# Designing a minibinder against a DUF4304 protein

The starting design is a 63-residue minibinder that rests its first and third helices against a DUF4304 domain-containing protein from Bacillales. Between those helices, an aspartate-rich stretch reaches toward basic residues on the target.

Target sequence: MDTTEFKEIVDKIVVSNGLVKRRKFYYLESEDLTVVLGLQKSSYSSSYYFNLGYVINILNDTHYPKYTDGNVRLRFDFEIDGKTTDIVDIQDVLKDQFISELVRNINHYVSSITGIEALKNLILKEPVLLYQTTLATKQYLKIE

Starting design: QNLYDLASRMFELLVARHRLRRAAGGDDDDDDDDDDDNVSAAEAIEDRLWDAYWAFLRRVKAQ

This is the structural model for those sequences.
Amino acid sequence: MDTTEFKEIVDKIVVSNGLVKRRKFYYLESEDLTVVLGLQKSSYSSSYYFNLGYVINILNDTHYPKYTDGNVRLRFDFEIDGKTTDIVDIQDVLKDQFISELVRNINHYVSSITGIEALKNLILKEPVLLYQTTLATKQYLKIE
Amino acid sequence: QNLYDLASRMFELLVARHRLRRAAGGDDDDDDDDDDDNVSAAEAIEDRLWDAYWAFLRRVKAQ
């Protein structure tokens, strides 16, 4: 894929799942939680990370947070041909495989996470996320 | 477990220090638009800190 086609595919999929783009970032806002999705281009090639920050609204005073403000932090993992990678080379990836994996990640980590309770349940299912969760957040959610 | 909390605190402190230095220097690079390929100098520093955080986590997980 060229960069234009790649960004059009990403924008279409992300926006169709209810996220609203503001400047460089996509937001899914709820009463108590803001989910922030951003693309980060690698300096090496036409390769991208998909960065996600879960921002607990009461713990943060930033009006439009970045993924670097995330209280819980994540990069999408793409499972392609039995191998897992967190970086997508858009010139090498098969479009259909990329779309399938992007949709899976959005459904699992974004669309279903409509508030703090959903976030807490995700962490309980995937305890590895605790390694990517701030101490203040673990105390707030009463998880260890 | 303590290494993961240390990494998170160091990342948070470095980002906070960077943002304070940017504000004190009067750096005005908010004119970036929707194109995530056009990264300001300030954004590039935060992304480098973010990358360092993930690289550290990968090393800790590999032990």

Binder Phe11, Trp50, Tyr53 and Trp54 gather around target Arg73, while binder Asp35, Asp36 and Asp37 form salt bridges with target Lys7. Nothing here is measured; all structures and binding effects are computed. Each design is compared with its parent, the best design so far.

## Design 1: D5Y, D36P, D37A, R58I

Q: After these replacements, does the binder attach better?

A: No, it is predicted to attach far less well. Binder positions 36 and 37 lose their salt bridges to target Lys7, and position 5 loses its bridge to target Lys138. The pose shifts. New packing, of Pro36 against target Lys41 and Ser43 and of Ile58 against target Asp86, apparently cannot make up for the lost charge pairs.

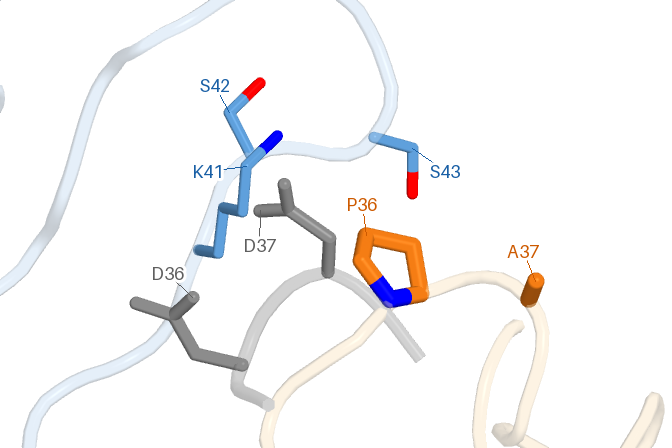
D36P and D37A near target Lys41, Ser42 and Ser43, with the old binder overlaid on the new pose, old side chains gray, new ones orange and target residues blue. Each close-up shows one of several predicted models, with close polar atoms joined by dashes; the description keeps to bonds found in a majority of the models.

## Design 2: V15S, H18R

Q: Is it true that this pair leaves binding unaffected?

A: No, predicted binding rises. Neither old side chain has a steady partner. Now binder Arg18 lies against target Thr68 and forms a salt bridge with target Asp69, which may outweigh its proximity to the target's positive Lys66. Binder Ser15 only grazes target Thr134. The pose also shifts, and neither replacement can claim sole credit. Both are carried forward.

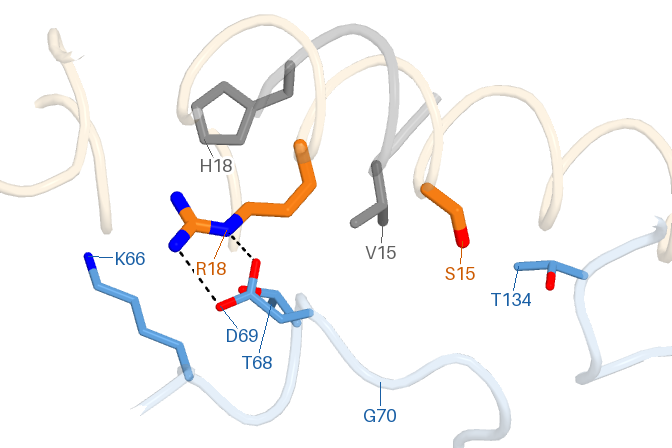
H18R and V15S near target Lys66, Thr68, Asp69 and Thr134, with the old binder overlaid on the new pose.

## Design 3: F11Y, E46Q

Q: Do these replacements damage binding?

A: They do; modelled binding suffers greatly. In the parent, binder Phe11 nestles among target Arg73, Gln132, Thr133 and Thr134, and binder Glu46 meets target Thr68. Tyrosine's added hydroxyl may fit poorly, but the new binder cannot be placed reliably enough to tell.

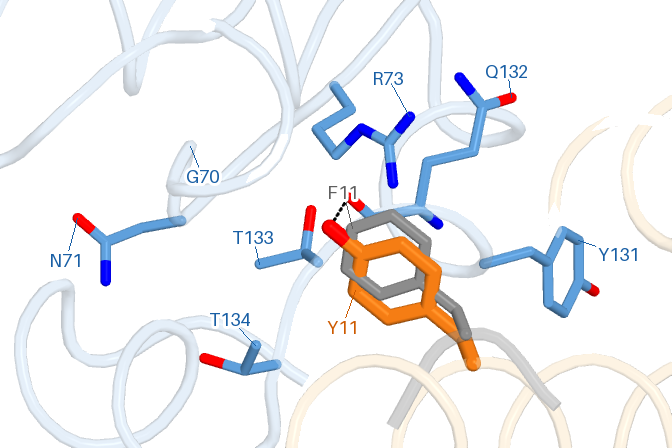
F11Y among target Arg73, Gln132, Thr133 and Thr134.

## Design 4: D36A, W50Y, D51M, Y53L

Q: Does this design hold the target better than its parent?

A: No, its predicted hold is far weaker, and its placement is uncertain. In the parent, Trp50 lies against target Arg73, Tyr53 hydrogen-bonds to the backbone of target Tyr131, and Asp36 and Asp51 pair with target Lys7 and Arg75. Disturbing so much of helix 3 at once is a plausible cause.

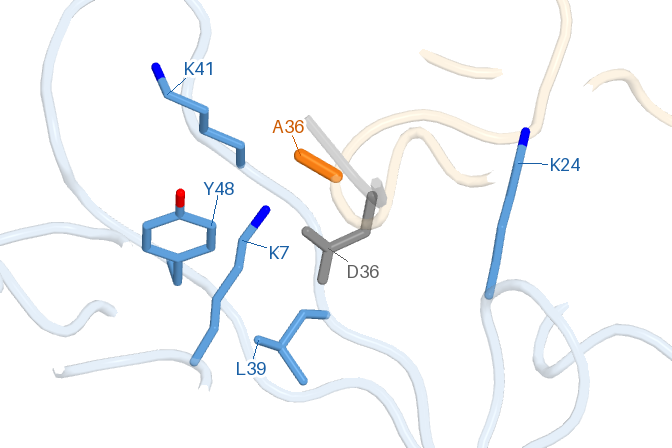
D36A near target Lys7, Lys24 and Leu39.

## Design 5: F11Q, D51L

Q: Would binding be unaffected by this pair?

A: No, it is expected to drop sharply, and no dependable pose emerges. Glutamine removes the binder's aromatic ring at position 11. Leucine cannot reproduce binder Asp51's hydrogen bond to target Gln40 or its salt bridge to target Arg75. Either loss could be responsible.

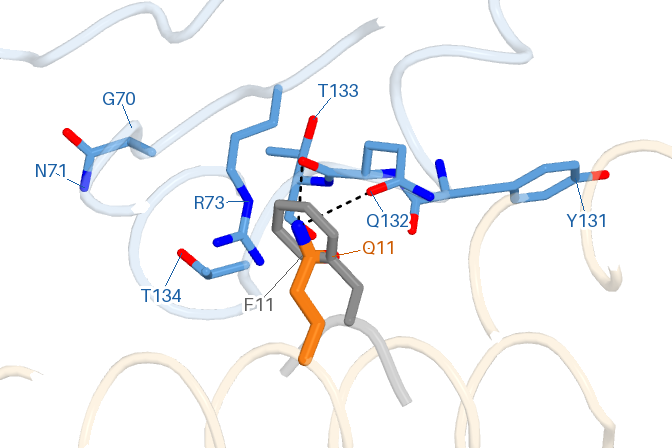
F11Q among target Arg73, Gln132, Thr133 and Thr134.

## Design 6: S8G, D31E, D36V, D47Q

Q: Does this set harm binding?

A: It doesn't; predicted binding improves. Binder Val36 gives up a salt bridge to target Lys7 but rests against target Lys24 and Leu39. A nonpolar residue may suit this spot because its neighbours already pair with that Lys7. Binder Glu31 gains a backbone hydrogen bond with target Arg23, Gln47 still meets target Gln40, and Gly8 loses a hydrogen bond to target Lys138. Their contributions cannot be separated, and all four pass into the new parent.

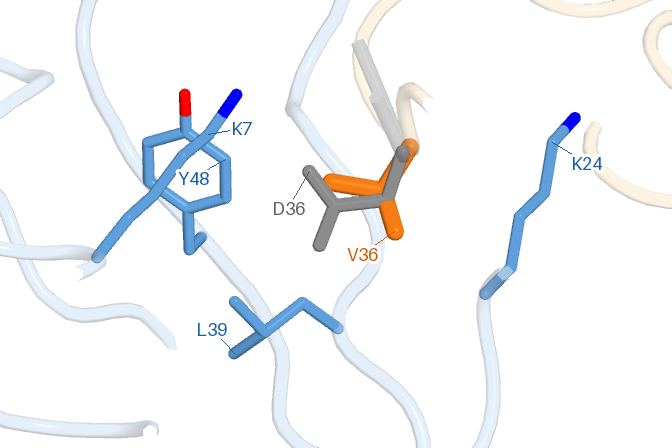
D36V near target Lys7, Lys24, Leu39 and Tyr48.

## Design 7: E12D, W54F

Q: With these smaller side chains, does the binder attach better?

A: No, it is modelled to attach about as before, so the parent stays. Binder Asp12 keeps the hydrogen bond to the backbone of target Leu135. Binder Phe54 loses target Gln132 but still covers target Arg73, Leu74 and Arg75, which seems sufficient here.

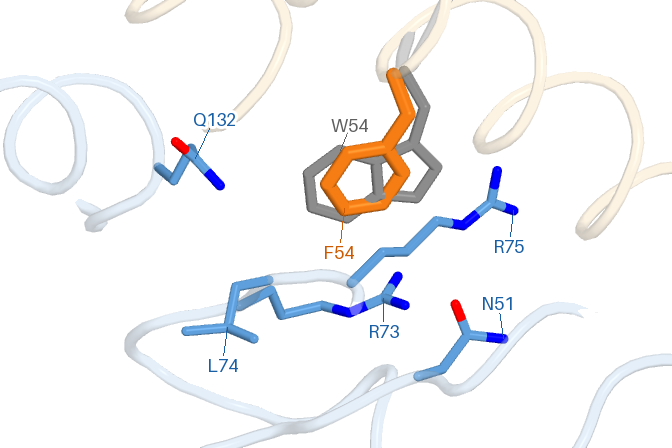
W54F beside target Arg73, Leu74, Arg75 and Gln132.

## Design 8: E12D, D32Q

Q: Is it true that these replacements leave binding unchanged?

A: Yes, predicted binding is essentially unchanged, and neither is kept. The binder's shorter acid at position 12 still reaches target Thr134 and Leu135. Binder Asp32 has no steady contact to lose, and glutamine there merely brushes target Arg23.

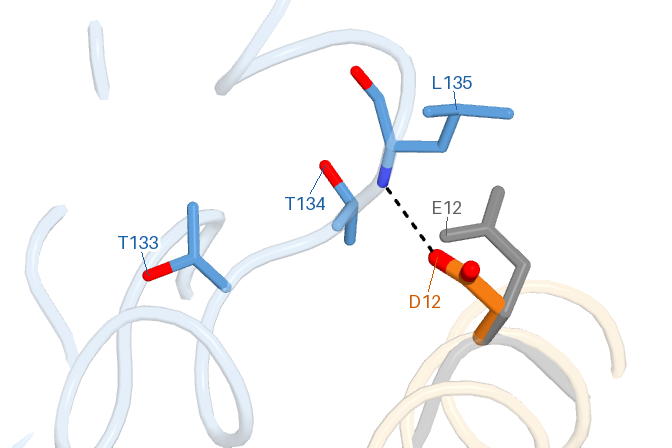
E12D beside target Thr133, Thr134 and Leu135.

## Design 9: D32Q, W54F

Q: Does this combination damage binding?

A: It does; computed binding suffers badly, although each replacement is tolerated alongside E12D. Binder Phe54 again loses target Gln132, and this time binder Phe11 also comes away from target Gln132, Thr133 and Thr134. That lost packing may account for the drop, though the contacts do not show why this pairing causes it.

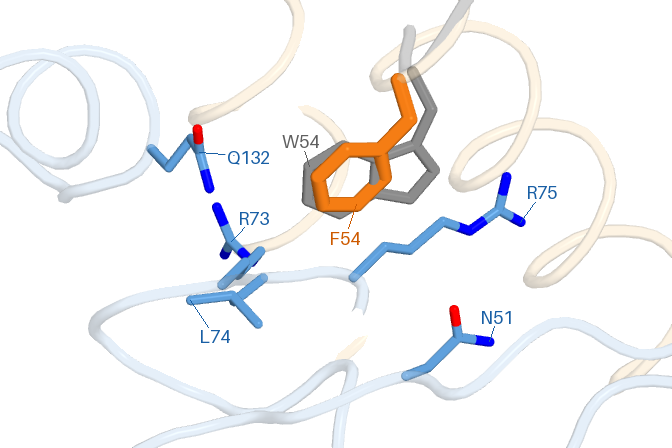
W54F beside target Asn51, Arg73, Arg75 and Gln132.

## Design 10: Y4A, S15F

Q: Does the binder attach better after this pair?

A: No, it is predicted to attach less well. Binder Ala4 still touches target Tyr131, and binder Phe15 now leans on target Thr134. Alanine offers much less surface than tyrosine, which may matter, but the contacts give no clear explanation.

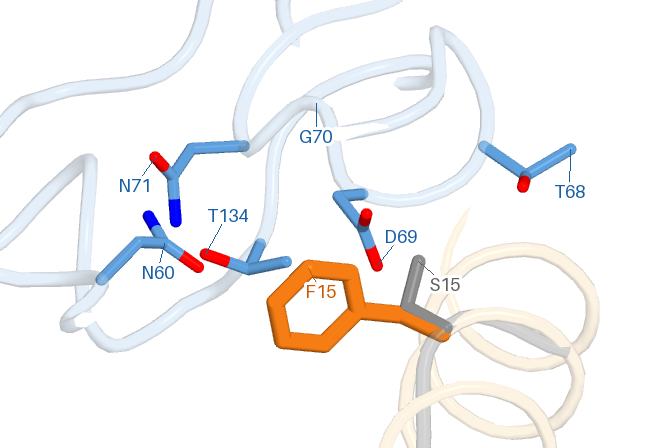
S15F near target Thr68, Asp69 and Thr134.

## Design 11: A7L, D33N

Q: Would these replacements leave binding as it is?

A: No, modelled binding falls steeply. Both positions are marginal in the parent, where Ala7 skims target Tyr131 and Asp33 skims target Lys24. Elsewhere, binder Arg58 loses its salt bridge to target Asp77 and its packing against target Asp86, so the effect may be indirect.

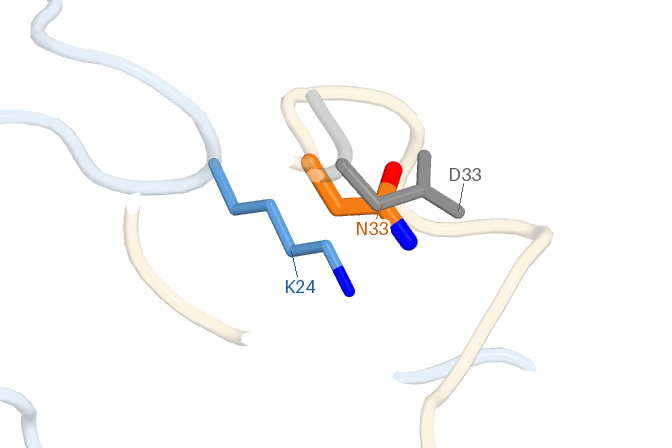
D33N beside target Lys24.

## Design 12: R18E, D27E, D37R, E43P

Q: Is binding harmed by this set?

A: It is; predicted binding suffers. Binder Glu18 puts a negative charge beside target Asp69, where arginine forms a salt bridge. Binder positions 27, 37 and 43 also lose their bridges to target Lys66, Lys7 and Lys24, respectively. Poorer charge matching is the likely cause.

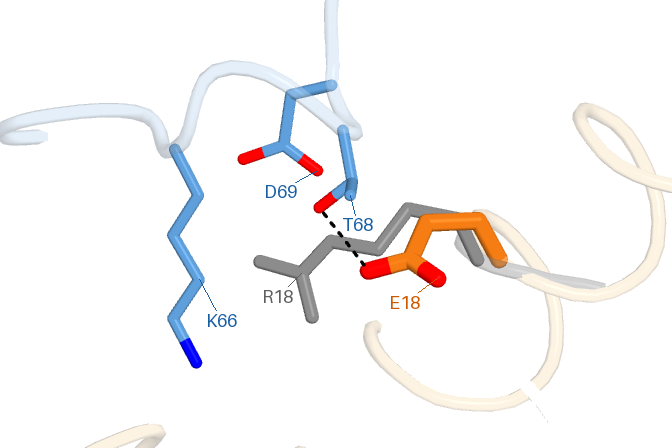
R18E beside target Lys66, Thr68 and Asp69.

## Design 13: R18H, W54F

Q: Does this design attach better than the parent?

A: No, its computed binding is about the same, and the parent stays. Binder His18 hydrogen-bonds to target Thr68 and Asp69, perhaps compensating for arginine's lost salt bridge. Binder Phe54 keeps a ring against target Arg73, Leu74 and Arg75.

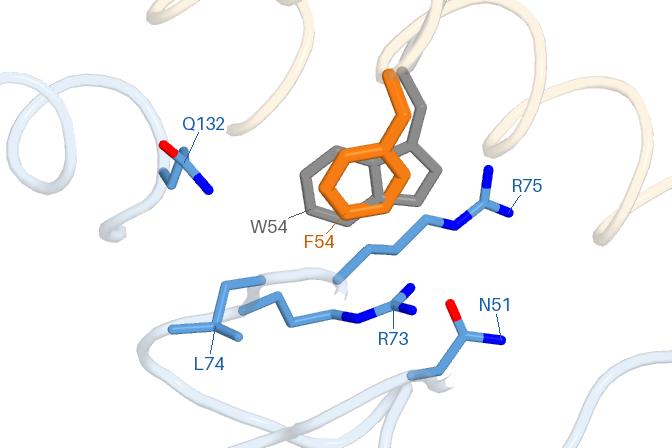
W54F near target Arg73, Leu74 and Arg75.

## Design 14: D30T, D35T, D37R, E46R

Q: Is it true that binding is indifferent to these replacements?

A: No, a large drop is predicted. None of the new side chains finds a steady partner. Salt bridges to target Lys66 and Lys7 disappear, as does the hydrogen bond to target Tyr48. Removing acids and adding arginines probably suits this lysine-rich surface poorly.

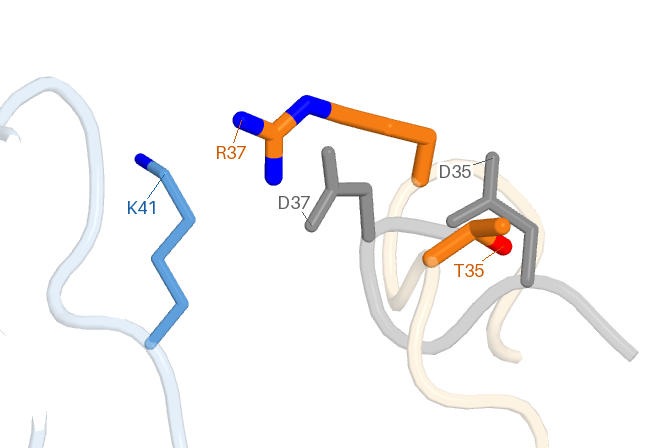
D37R and D35T near target Lys41, with the old binder overlaid on the new pose.

## Design 15: F11H, S15E, R22E, V39L

Q: Do these replacements impair binding?

A: They do; expected binding is far weaker, with no trustworthy pose. Histidine makes the binder's ring at position 11 more polar, and Glu22 reverses a charge that pairs with target Asp69 in the parent. Both are suspects, but neither is tested alone.

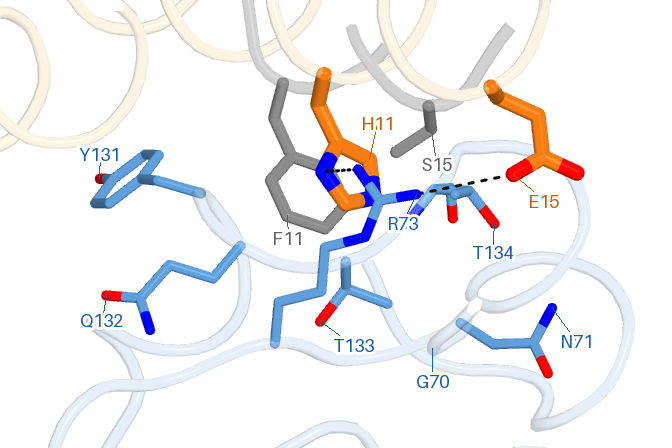
F11H and S15E near target Arg73, Gln132 and Thr134.

## Design 16: Y4M, R19N, W54F, L57N

Q: After this set, is the target held more firmly?

A: No, the predicted hold weakens. Binder Phe54 no longer reaches target Gln132, and binder Asn57 trades leucine's packing against that residue for a hydrogen bond. Binder Met4 still meets target Tyr131, while Asn19 has no steady partner. Thinner packing around target Gln132 may be the cost.

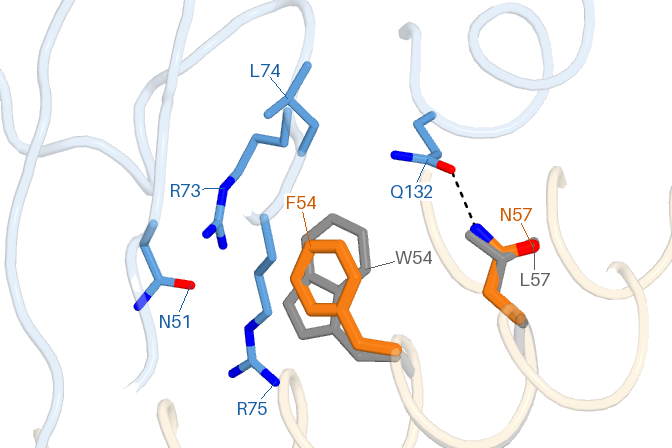
W54F and L57N near target Arg73, Arg75 and Gln132.

## Design 17: D33H, D34L, E43D, E46D

Q: Would binding be unaffected by this set?

A: Yes, modelled binding is essentially unaffected, and the parent stays. Binder Asp43 preserves the salt bridge to target Lys24. Binder positions 34 and 46 lose their packing against target Arg23 and Thr68, which suggests that those contacts are dispensable here.

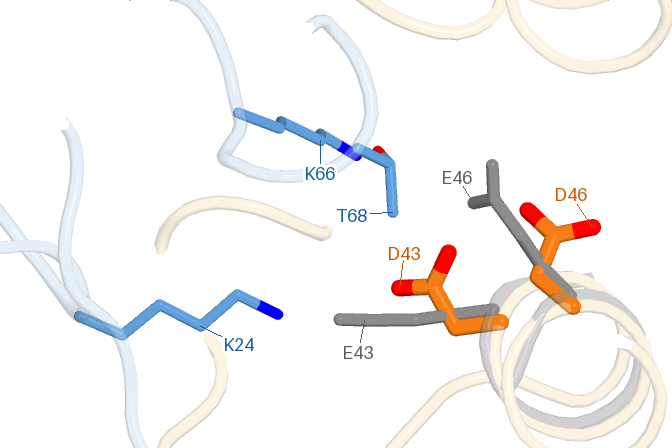
E43D and E46D near target Lys24, Lys66 and Thr68.

## What this target wants from a binder

The best design overall is design 6, which carries S8G, V15S, H18R, D31E, D36V and D47Q. It is predicted to bind far better than the start, with a confidently modelled interface.

Final sequence: QNLYDLAGRMFELLSARRRLRRAAGGDDDDEDDDDVDNVSAAEAIEQRLWDAYWAFLRRVKAQ

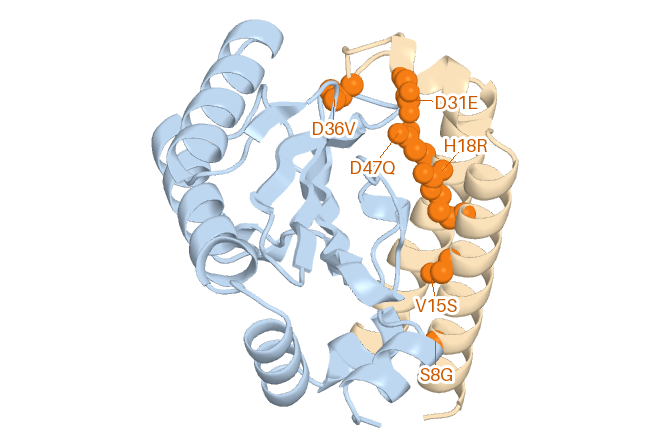
The whole final complex, with the target pale blue, the binder pale orange and side chains that differ from the start as orange spheres.

The predictions favor an aromatic core against target Arg73 and the target stretch from Tyr131 to Thr134. The binder supplies it through Phe11, Trp50, Tyr53 and Trp54, flanked by Tyr4 and Leu57. Phenylalanine at position 54 is tolerated only in some combinations, so tryptophan is safer.

Around that core, they favor matched charges: binder acids at 35 and 37 for target Lys7, at 27 and 30 for target Lys66, at 43 for target Lys24 and at 51 for target Arg75. Binder arginines at 18 and 22 face target Asp69, and binder Arg58 faces target Asp77 and Asp86. The binder has some freedom, since histidine can serve at 18, either acid at 12 and 43, and nonpolar valine at 36.

Because the replacements come in groups, advice on single positions is an inference. On that basis, the predictions argue against making binder position 11 more polar, putting a nonpolar residue at 51, thinning the packing around target Gln132, or stripping or reversing the charges that pair with target Lys7 and Asp69.